Client: What chemical problem does this site on the MutS domain I protein from Prevotella pose?

Consultant: It mixes greasy helices, rich in leucine and methionine, with strands and loops bearing aromatic and basic side chains. A binder has to cover the hydrophobic surface while accommodating the charges beside it. Every structure and outcome here is computed, and none is confirmed by experiment.

Client: The target sequence is MSIKEIVEAEKSNTSKIYLYREGLFFRAYEVSAFALCSFVHPFKVIKRQLKVLNGEEVAYVGFPASSEEKYLSGRNIIESDDAHKVIGLADPIDLNAFAEWKQGVELKESAPASCSVPEVMGHCEGNGVLEKLRAFNLANSTPMQCMMFIAQLQEILKGLK

The starting minibinder, of 73 residues, is SDELNIPFSPKNKRIMRKFQKQIIKGVDEVEELNDKEFVKDLVKLVIIRLSEILKEAIKDNPLLSMVLKMILQ

Here is the predicted structure of the unmutated complex.
Amino acid sequence: MSIKEIVEAEKSNTSKIYLYREGLFFRAYEVSAFALCSFVHPFKVIKRQLKVLNGEEVAYVGFPASSEEKYLSGRNIIESDDAHKVIGLADPIDLNAFAEWKQGVELKESAPASCSVPEVMGHCEGNGVLEKLRAFNLANSTPMQCMMFIAQLQEILKGLK
Amino acid sequence: SDELNIPFSPKNKRIMRKFQKQIIKGVDEVEELNDKEFVKDLVKLVIIRLSEILKEAIKDNPLLSMVLKMILQ
Repeated sequence: MSIKEIVEAEKSNTSKIYLYREGLFFRAYEVSAFALCSFVHPFKVIKRQLKVLNGEEVAYVGFPASSEEKYLSGRNIIESDDAHKVIGLADPIDLNAFAEWKQGVELKESAPASCSVPEVMGHCEGNGVLEKLRAFNLANSTPMQCMMFIAQLQEILKGLK
Repeated sequence: SDELNIPFSPKNKRIMRKFQKQIIKGVDEVEELNDKEFVKDLVKLVIIRLSEILKEAIKDNPLLSMVLKMILQ
């Protein structure tokens, strides 16, 4: 489904959490994002203006697909495939609370995946491995280089607890 | 000429380029979300996904498949 279709469907959402696979992450949008934060886990919320929606503000959250079991264990999963999941909620979602919650989220500009942020980000924990992930040139690697990279990542994981 | 220095096929290079873009976007997302648990989860996901791509890409090469098996133990 396109982002346009997803946002339109959320306008009639009163009782479900819709999750969509986007690369390495599952994402939830709008009412589903609010419900996920309210009933599952208080994920950090991102709000952006989308050009394809004529500048409409869209709030969303996400988590790594590998964390599915952690966050969705015991939930009422009523639809599931590789591209999406639907979680049923026992109670209706409070749409007035959603509107207040969304309004309180700071608008994030539509930045590319560039690191134009000051070096402050370089002082966060885990930055060393994130820099290695960003820097490794998979597109010009060999199978052996990828295997050595896996071994390196495995060693780093041991140090991360 | 080392049998272990065989490059990826053009098809698999294309797959790796797409995966590299996903990794970079995932890194940006982890930095944006600023959640330490997500760093570990992303690294695990990259290992799993890269291993899956490699297994398929080298399935007809017994030497490389053996090396990958040893690394993943």

Each variant makes swaps in the parent, the best binder so far. How would Q20N fare?

Consultant: Likely on par with the parent. In helix 1, binder Q20 hydrogen-bonds to the backbone of target L138 and A139. The shorter asparagine keeps only the L138 bond, which apparently suffices.

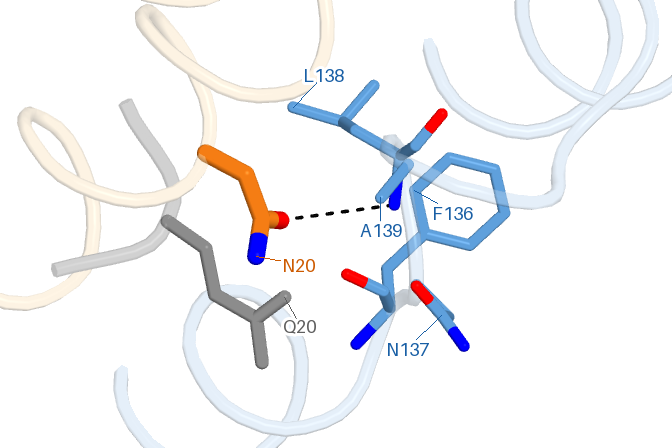
Q20N beside target N137, L138 and A139, with the old side chain gray, the new one orange and target residues blue. Dashes in these pictures mark polar contacts in a single prediction; only those that persist from model to model count as bonds in the text.

Client: Characterise the outcome of P7A.

Consultant: Predicted binding is unchanged. This loop proline only grazes target T142 and P143, and alanine grazes P143, so there seems little to lose.

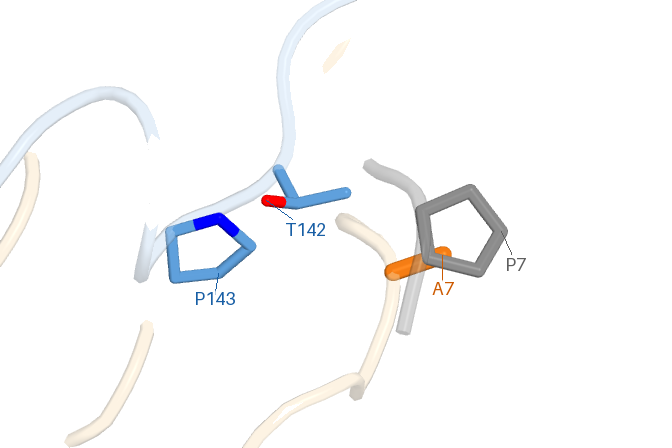
P7A near target T142 and P143.

Client: Does P7L+R17F bind more or less avidly?

Consultant: About equally, by prediction. Binder L7 stays peripheral, and F17 in helix 1 rests on target A139 as arginine does. Neither hydrophobic side chain finds a new partner.

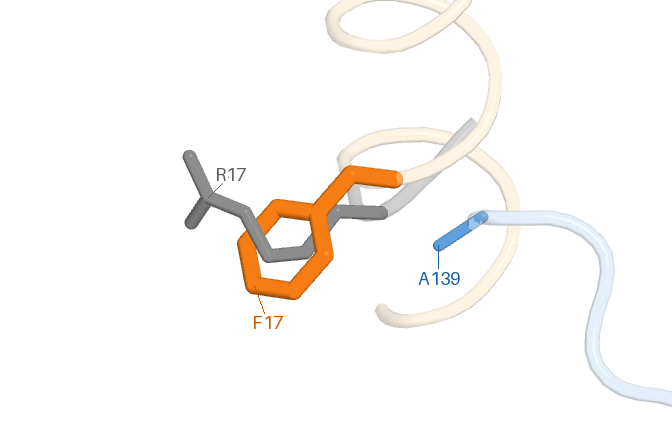
R17F beside target A139.

Client: Is V67W a good or bad idea?

Consultant: Neither, as modelled binding holds steady. In helix 3, valine meets target M144 and M147, whereas tryptophan, for all its bulk, meets only M144.

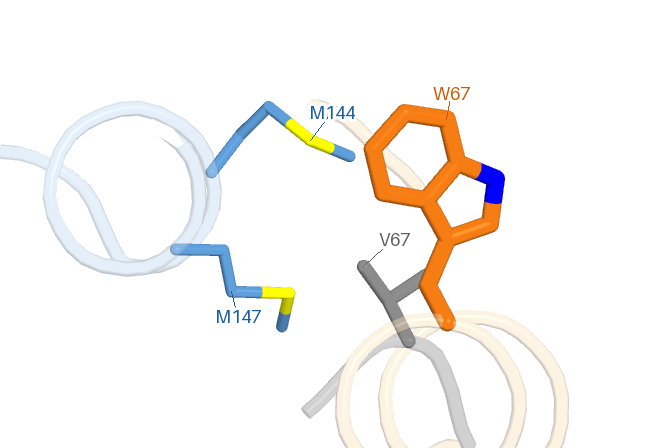
V67W with target M144 and M147.

Client: Gain, loss or no change from I24A+L68I?

Consultant: No change is predicted. Binder position 24 hardly reaches target R134 either way. Binder I68 adds target P143 and M144 to its M147 contact, but its helix 3 neighbours L64 and V67 lose M147, suggesting that packing is merely redistributed.

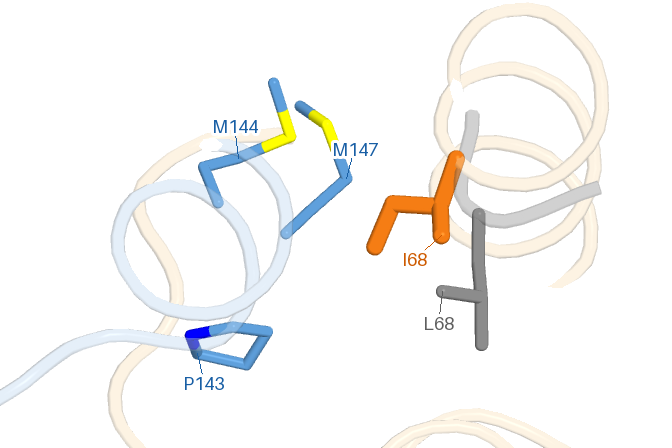
L68I with target P143, M144 and M147, the old binder laid onto the new pose.

Client: Up, down or flat for I58T?

Consultant: Flat, in the prediction. This helix 2 isoleucine lies against target P143, while the smaller, more polar threonine only brushes P143 and M147. That contact appears dispensable.

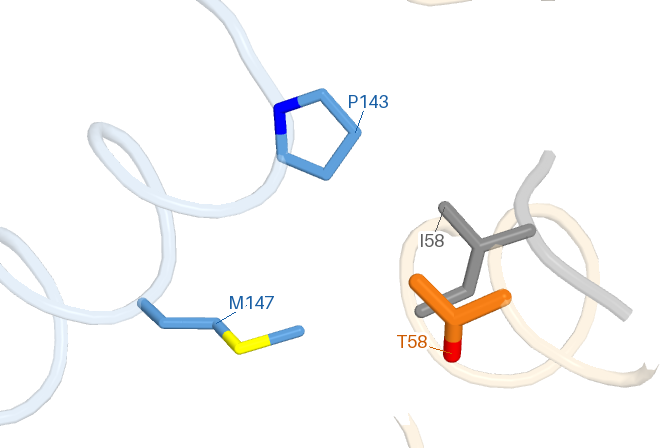
I58T near target P143 and M147.

Client: How would the binder fare with M16G?

Consultant: Likely level with the parent. Removing this helix 1 side chain gives up most of its contact with target L138. Binder F8 picks up L138, which may compensate.

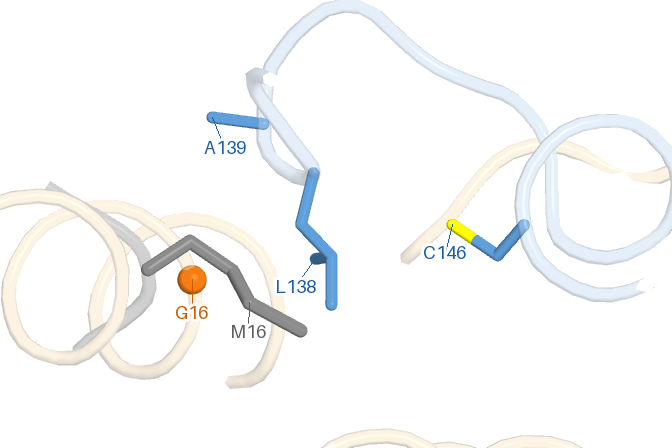
M16G with target L138, A139 and C146.

Client: What is the outcome of Q22E+E31K?

Consultant: Computed binding is unchanged. In helix 1, binder E22 keeps glutamine's contacts with target G23 and L24. The charge reversal at 31 trades a salt bridge to target R134 for one to E131 and adds contact with L130, perhaps offsetting repulsion from R134.

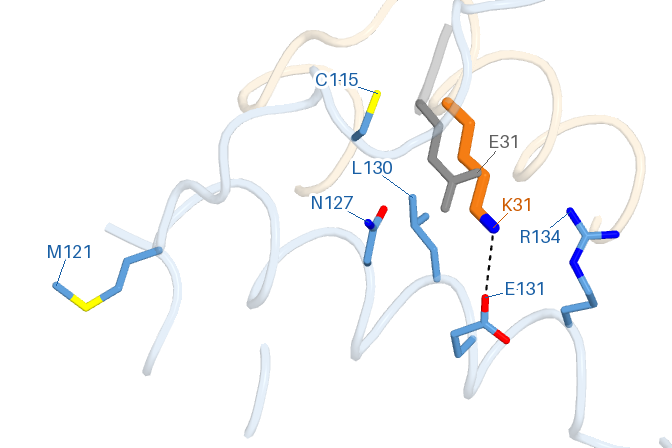
E31K among target L130, E131 and R134.

Client: Is I23V+K40M more or less avid?

Consultant: It is expected to be equally avid. Binder V23 keeps target L133 and adds L138. In helix 2, binder M40 still lies on target L160 but loses lysine's hydrogen bond to the K161 backbone. The starting design remains the parent.

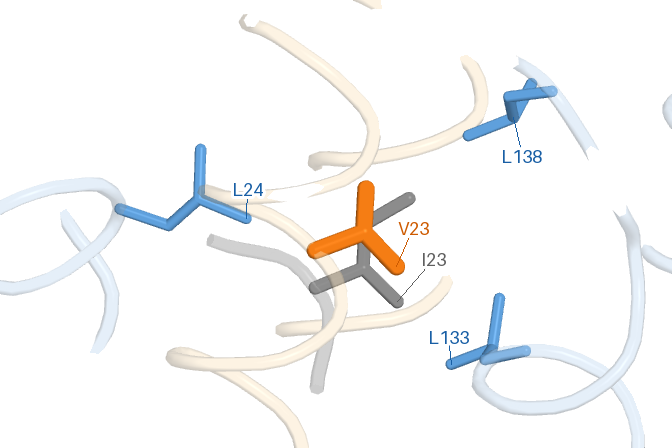
I23V with target L24, L133 and L138.

Client: Good idea or bad, V30A?

Consultant: Good, since predicted affinity rises, and this variant becomes the parent. The helix 1 valine touches target F25 and L130, and alanine keeps only L130. Binder F38 now reaches target F25, binder F19 meets target L24, and binder D35 meets target K44. The smaller side chain may let its neighbours settle against the target.

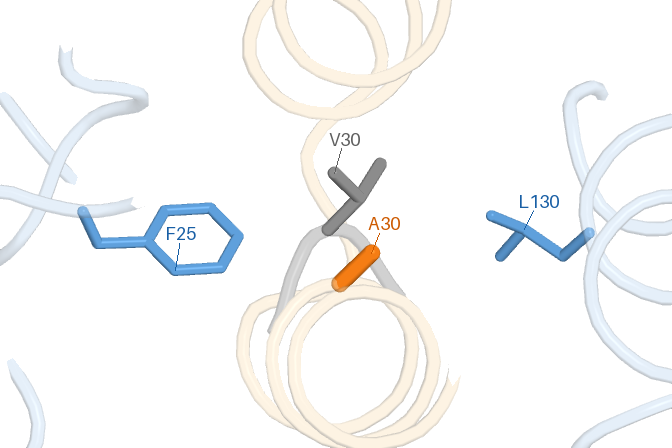
V30A beside target F25 and L130.

Client: Does L42F bring a gain, a loss or no change?

Consultant: A predicted loss. The helix 2 leucine sits against target L133, and phenylalanine also reaches target L24 and F25. Touching more residues need not mean fitting better, and the ring may crowd this junction.

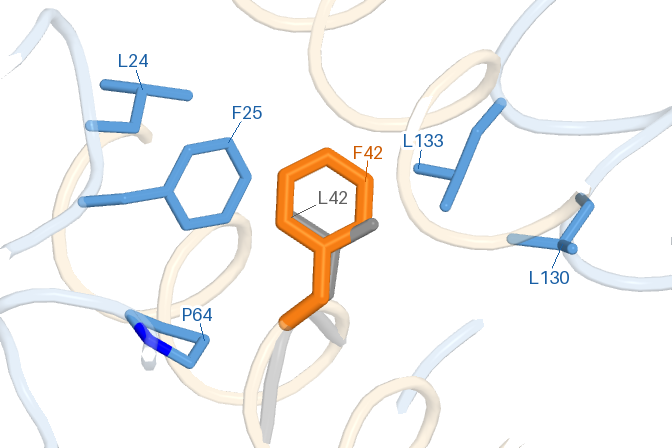
L42F among target L24, F25 and L133.

Client: Is L33Q up, down or flat?

Consultant: Down, as modelled. In helix 1, leucine covers target K44 and I46. Glutamine stays on K44 and hydrogen-bonds to its backbone, but lets go of I46. The polar bond probably fails to repay the lost hydrophobic contact.

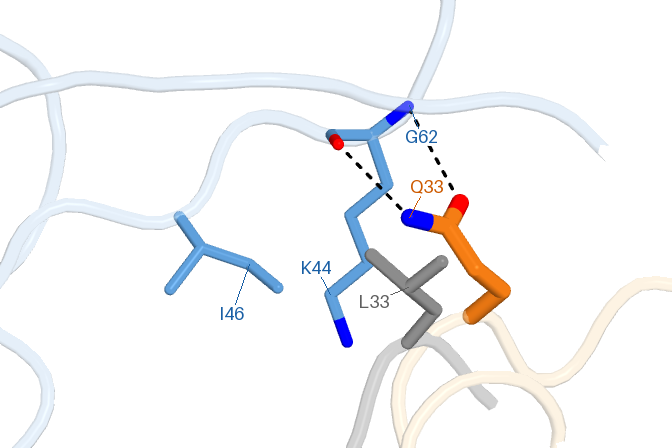
L33Q with target K44 and I46.

Client: Were the binder to carry V27P, how would it fare?

Consultant: Likely worse than the parent. Valine nestles among target L130, L133 and R134, while proline only skims R134. Proline also lacks the backbone NH that helices use for hydrogen bonding, so it may distort helix 1.

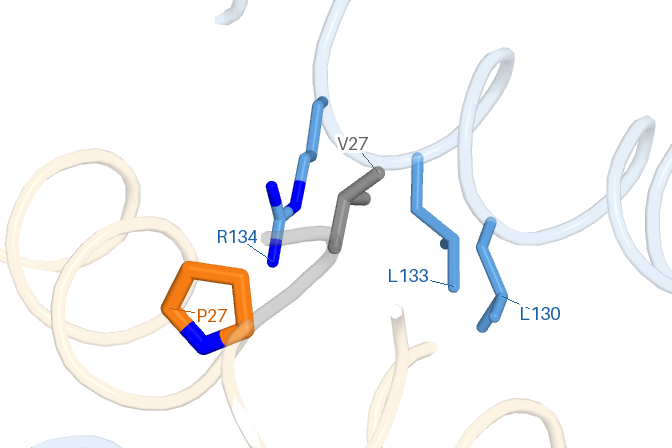
V27P with target L130, L133 and R134.

Client: Characterise M16F+K44M.

Consultant: Binding is predicted to be impaired. Binder F16 still meets target L138, and M44 in helix 2 still meets target L157. Elsewhere, binder L50 loses target L138 and binder I71 loses target I150. Neither swap can be singled out from this pair.

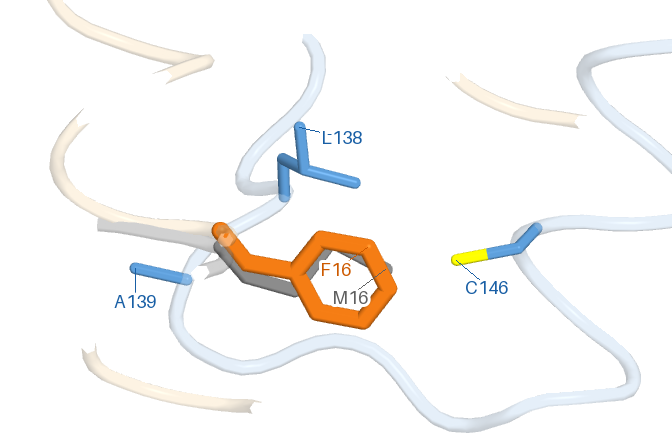
M16F near target L138, A139 and C146.

Client: Does Q22E+K36L bind less or more avidly?

Consultant: More avidly, by prediction, and both swaps join V30A in the parent. Binder E22 stays on target L24. In helix 2, position 36 exchanges a salt bridge with target E125 for hydrophobic contact with target L160, and binder E32 gains a hydrogen bond to target Y60. Leucine against leucine is a plausible cause, but neither swap appears alone.

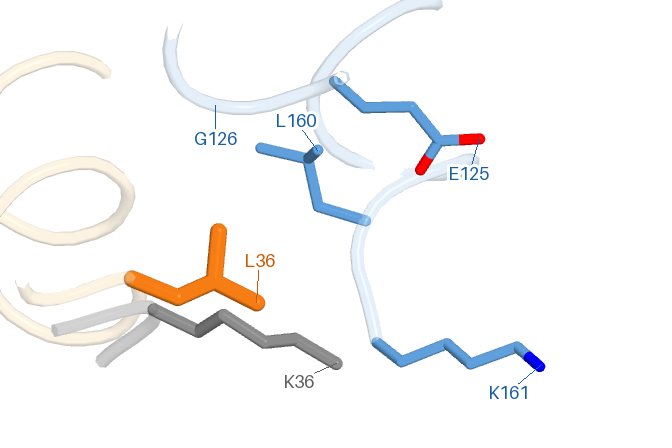
K36L with target E125 and L160.

Client: Is K44E a good or bad idea?

Consultant: Bad, with a large drop in predicted binding. Glutamate lies against target L157 just as the binder's lysine does, so the contacts don't explain it. Reversing the charge may be responsible.

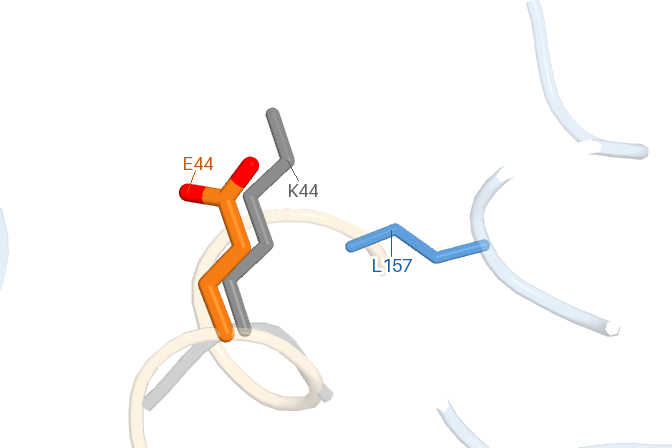
K44E beside target L157.

Client: Gain, loss or no change with K44I?

Consultant: A large predicted loss, although isoleucine also keeps target L157. An uncharged replacement suffers too, which suggests that lysine's positive charge or long, flexible chain matters, though no charged partner is evident.

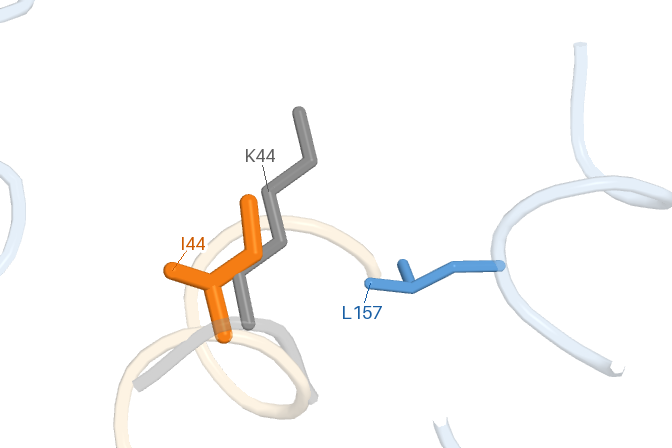
K44I beside target L157.

Client: Up, down or flat for F38Y+I53N?

Consultant: Computed binding goes down. In helix 2, binder Y38 keeps target F25, adds F43 and F63, and hydrogen-bonds to the G62 backbone. Binder position 53 has no lasting target contact either way. Burying a hydroxyl could be costly, or asparagine could weaken the helix, and this variant cannot separate the two.

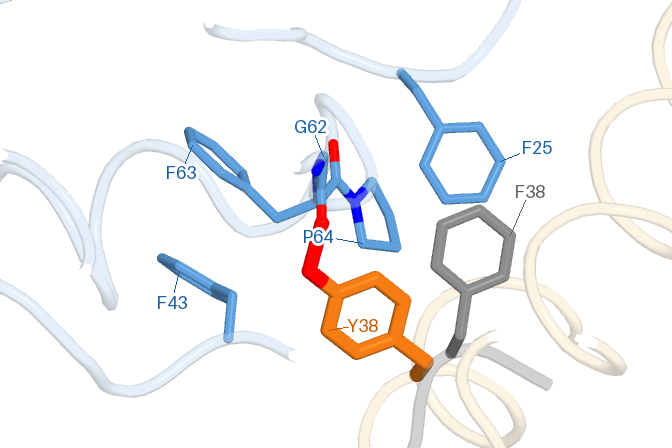
F38Y among target F25, F43, G62 and F63.

Client: How would L45A fare?

Consultant: Likely on par, so the parent stays. The helix 2 leucine spans target L24, P64 and S66, and alanine retains only P64. The wider coverage seems unnecessary.

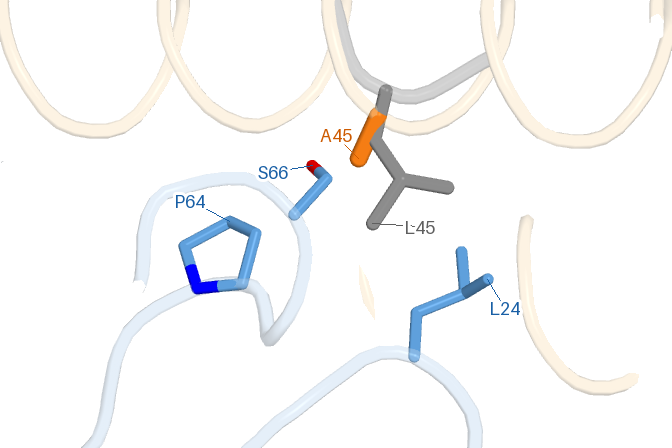
L45A with target L24, P64 and S66.

Client: Which design is best overall?

Consultant: Q22E+V30A+K36L, which is predicted to bind far better than the start, with a confidently modelled interface. Its sequence is SDELNIPFSPKNKRIMRKFQKEIIKGVDEAEELNDLEFVKDLVKLVIIRLSEILKEAIKDNPLLSMVLKMILQ

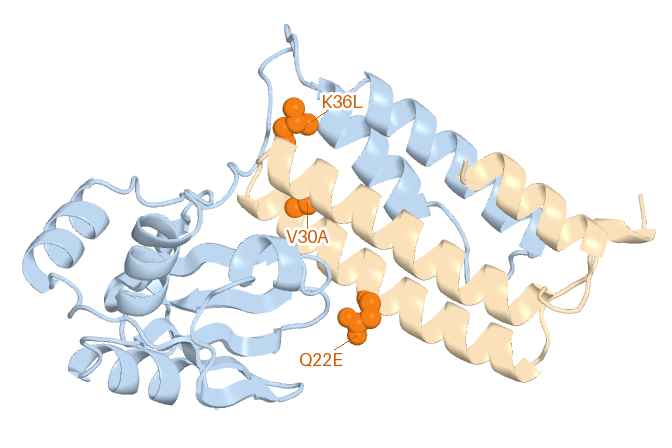
The final complex, with the target pale blue, the binder pale orange and the side chains changed by Q22E+V30A+K36L as orange spheres.

Client: What does this target want from a binder?

Consultant: The predictions favor a closely fitted hydrophobic core: binder V27 and a small A30 against target L130, binder L42 against target L133, and binder L33 against target I46. They favor binder L36 beside target L160, at least together with binder E22, and strongly favor keeping lysine at binder position 44.

The modelled interface also places binder F38 on target F25, and runs binder V43, I47, L50 and L54 along the target's last helix. Binder D28, E29 and E32 form salt bridges with target R134, R27 and R48, respectively. No variant isolates these residues, so their importance is inferred from the structure.

Binder positions 7, 16, 20, 45, 58 and 67 each tolerate a swap without predicted benefit. The predictions argue against proline at 27, glutamine at 33, phenylalanine at 42, and glutamate or isoleucine at 44, as well as the pairs M16F+K44M and F38Y+I53N. In the core, they favor a snug nonpolar fit over extra bulk or a new hydrogen bond.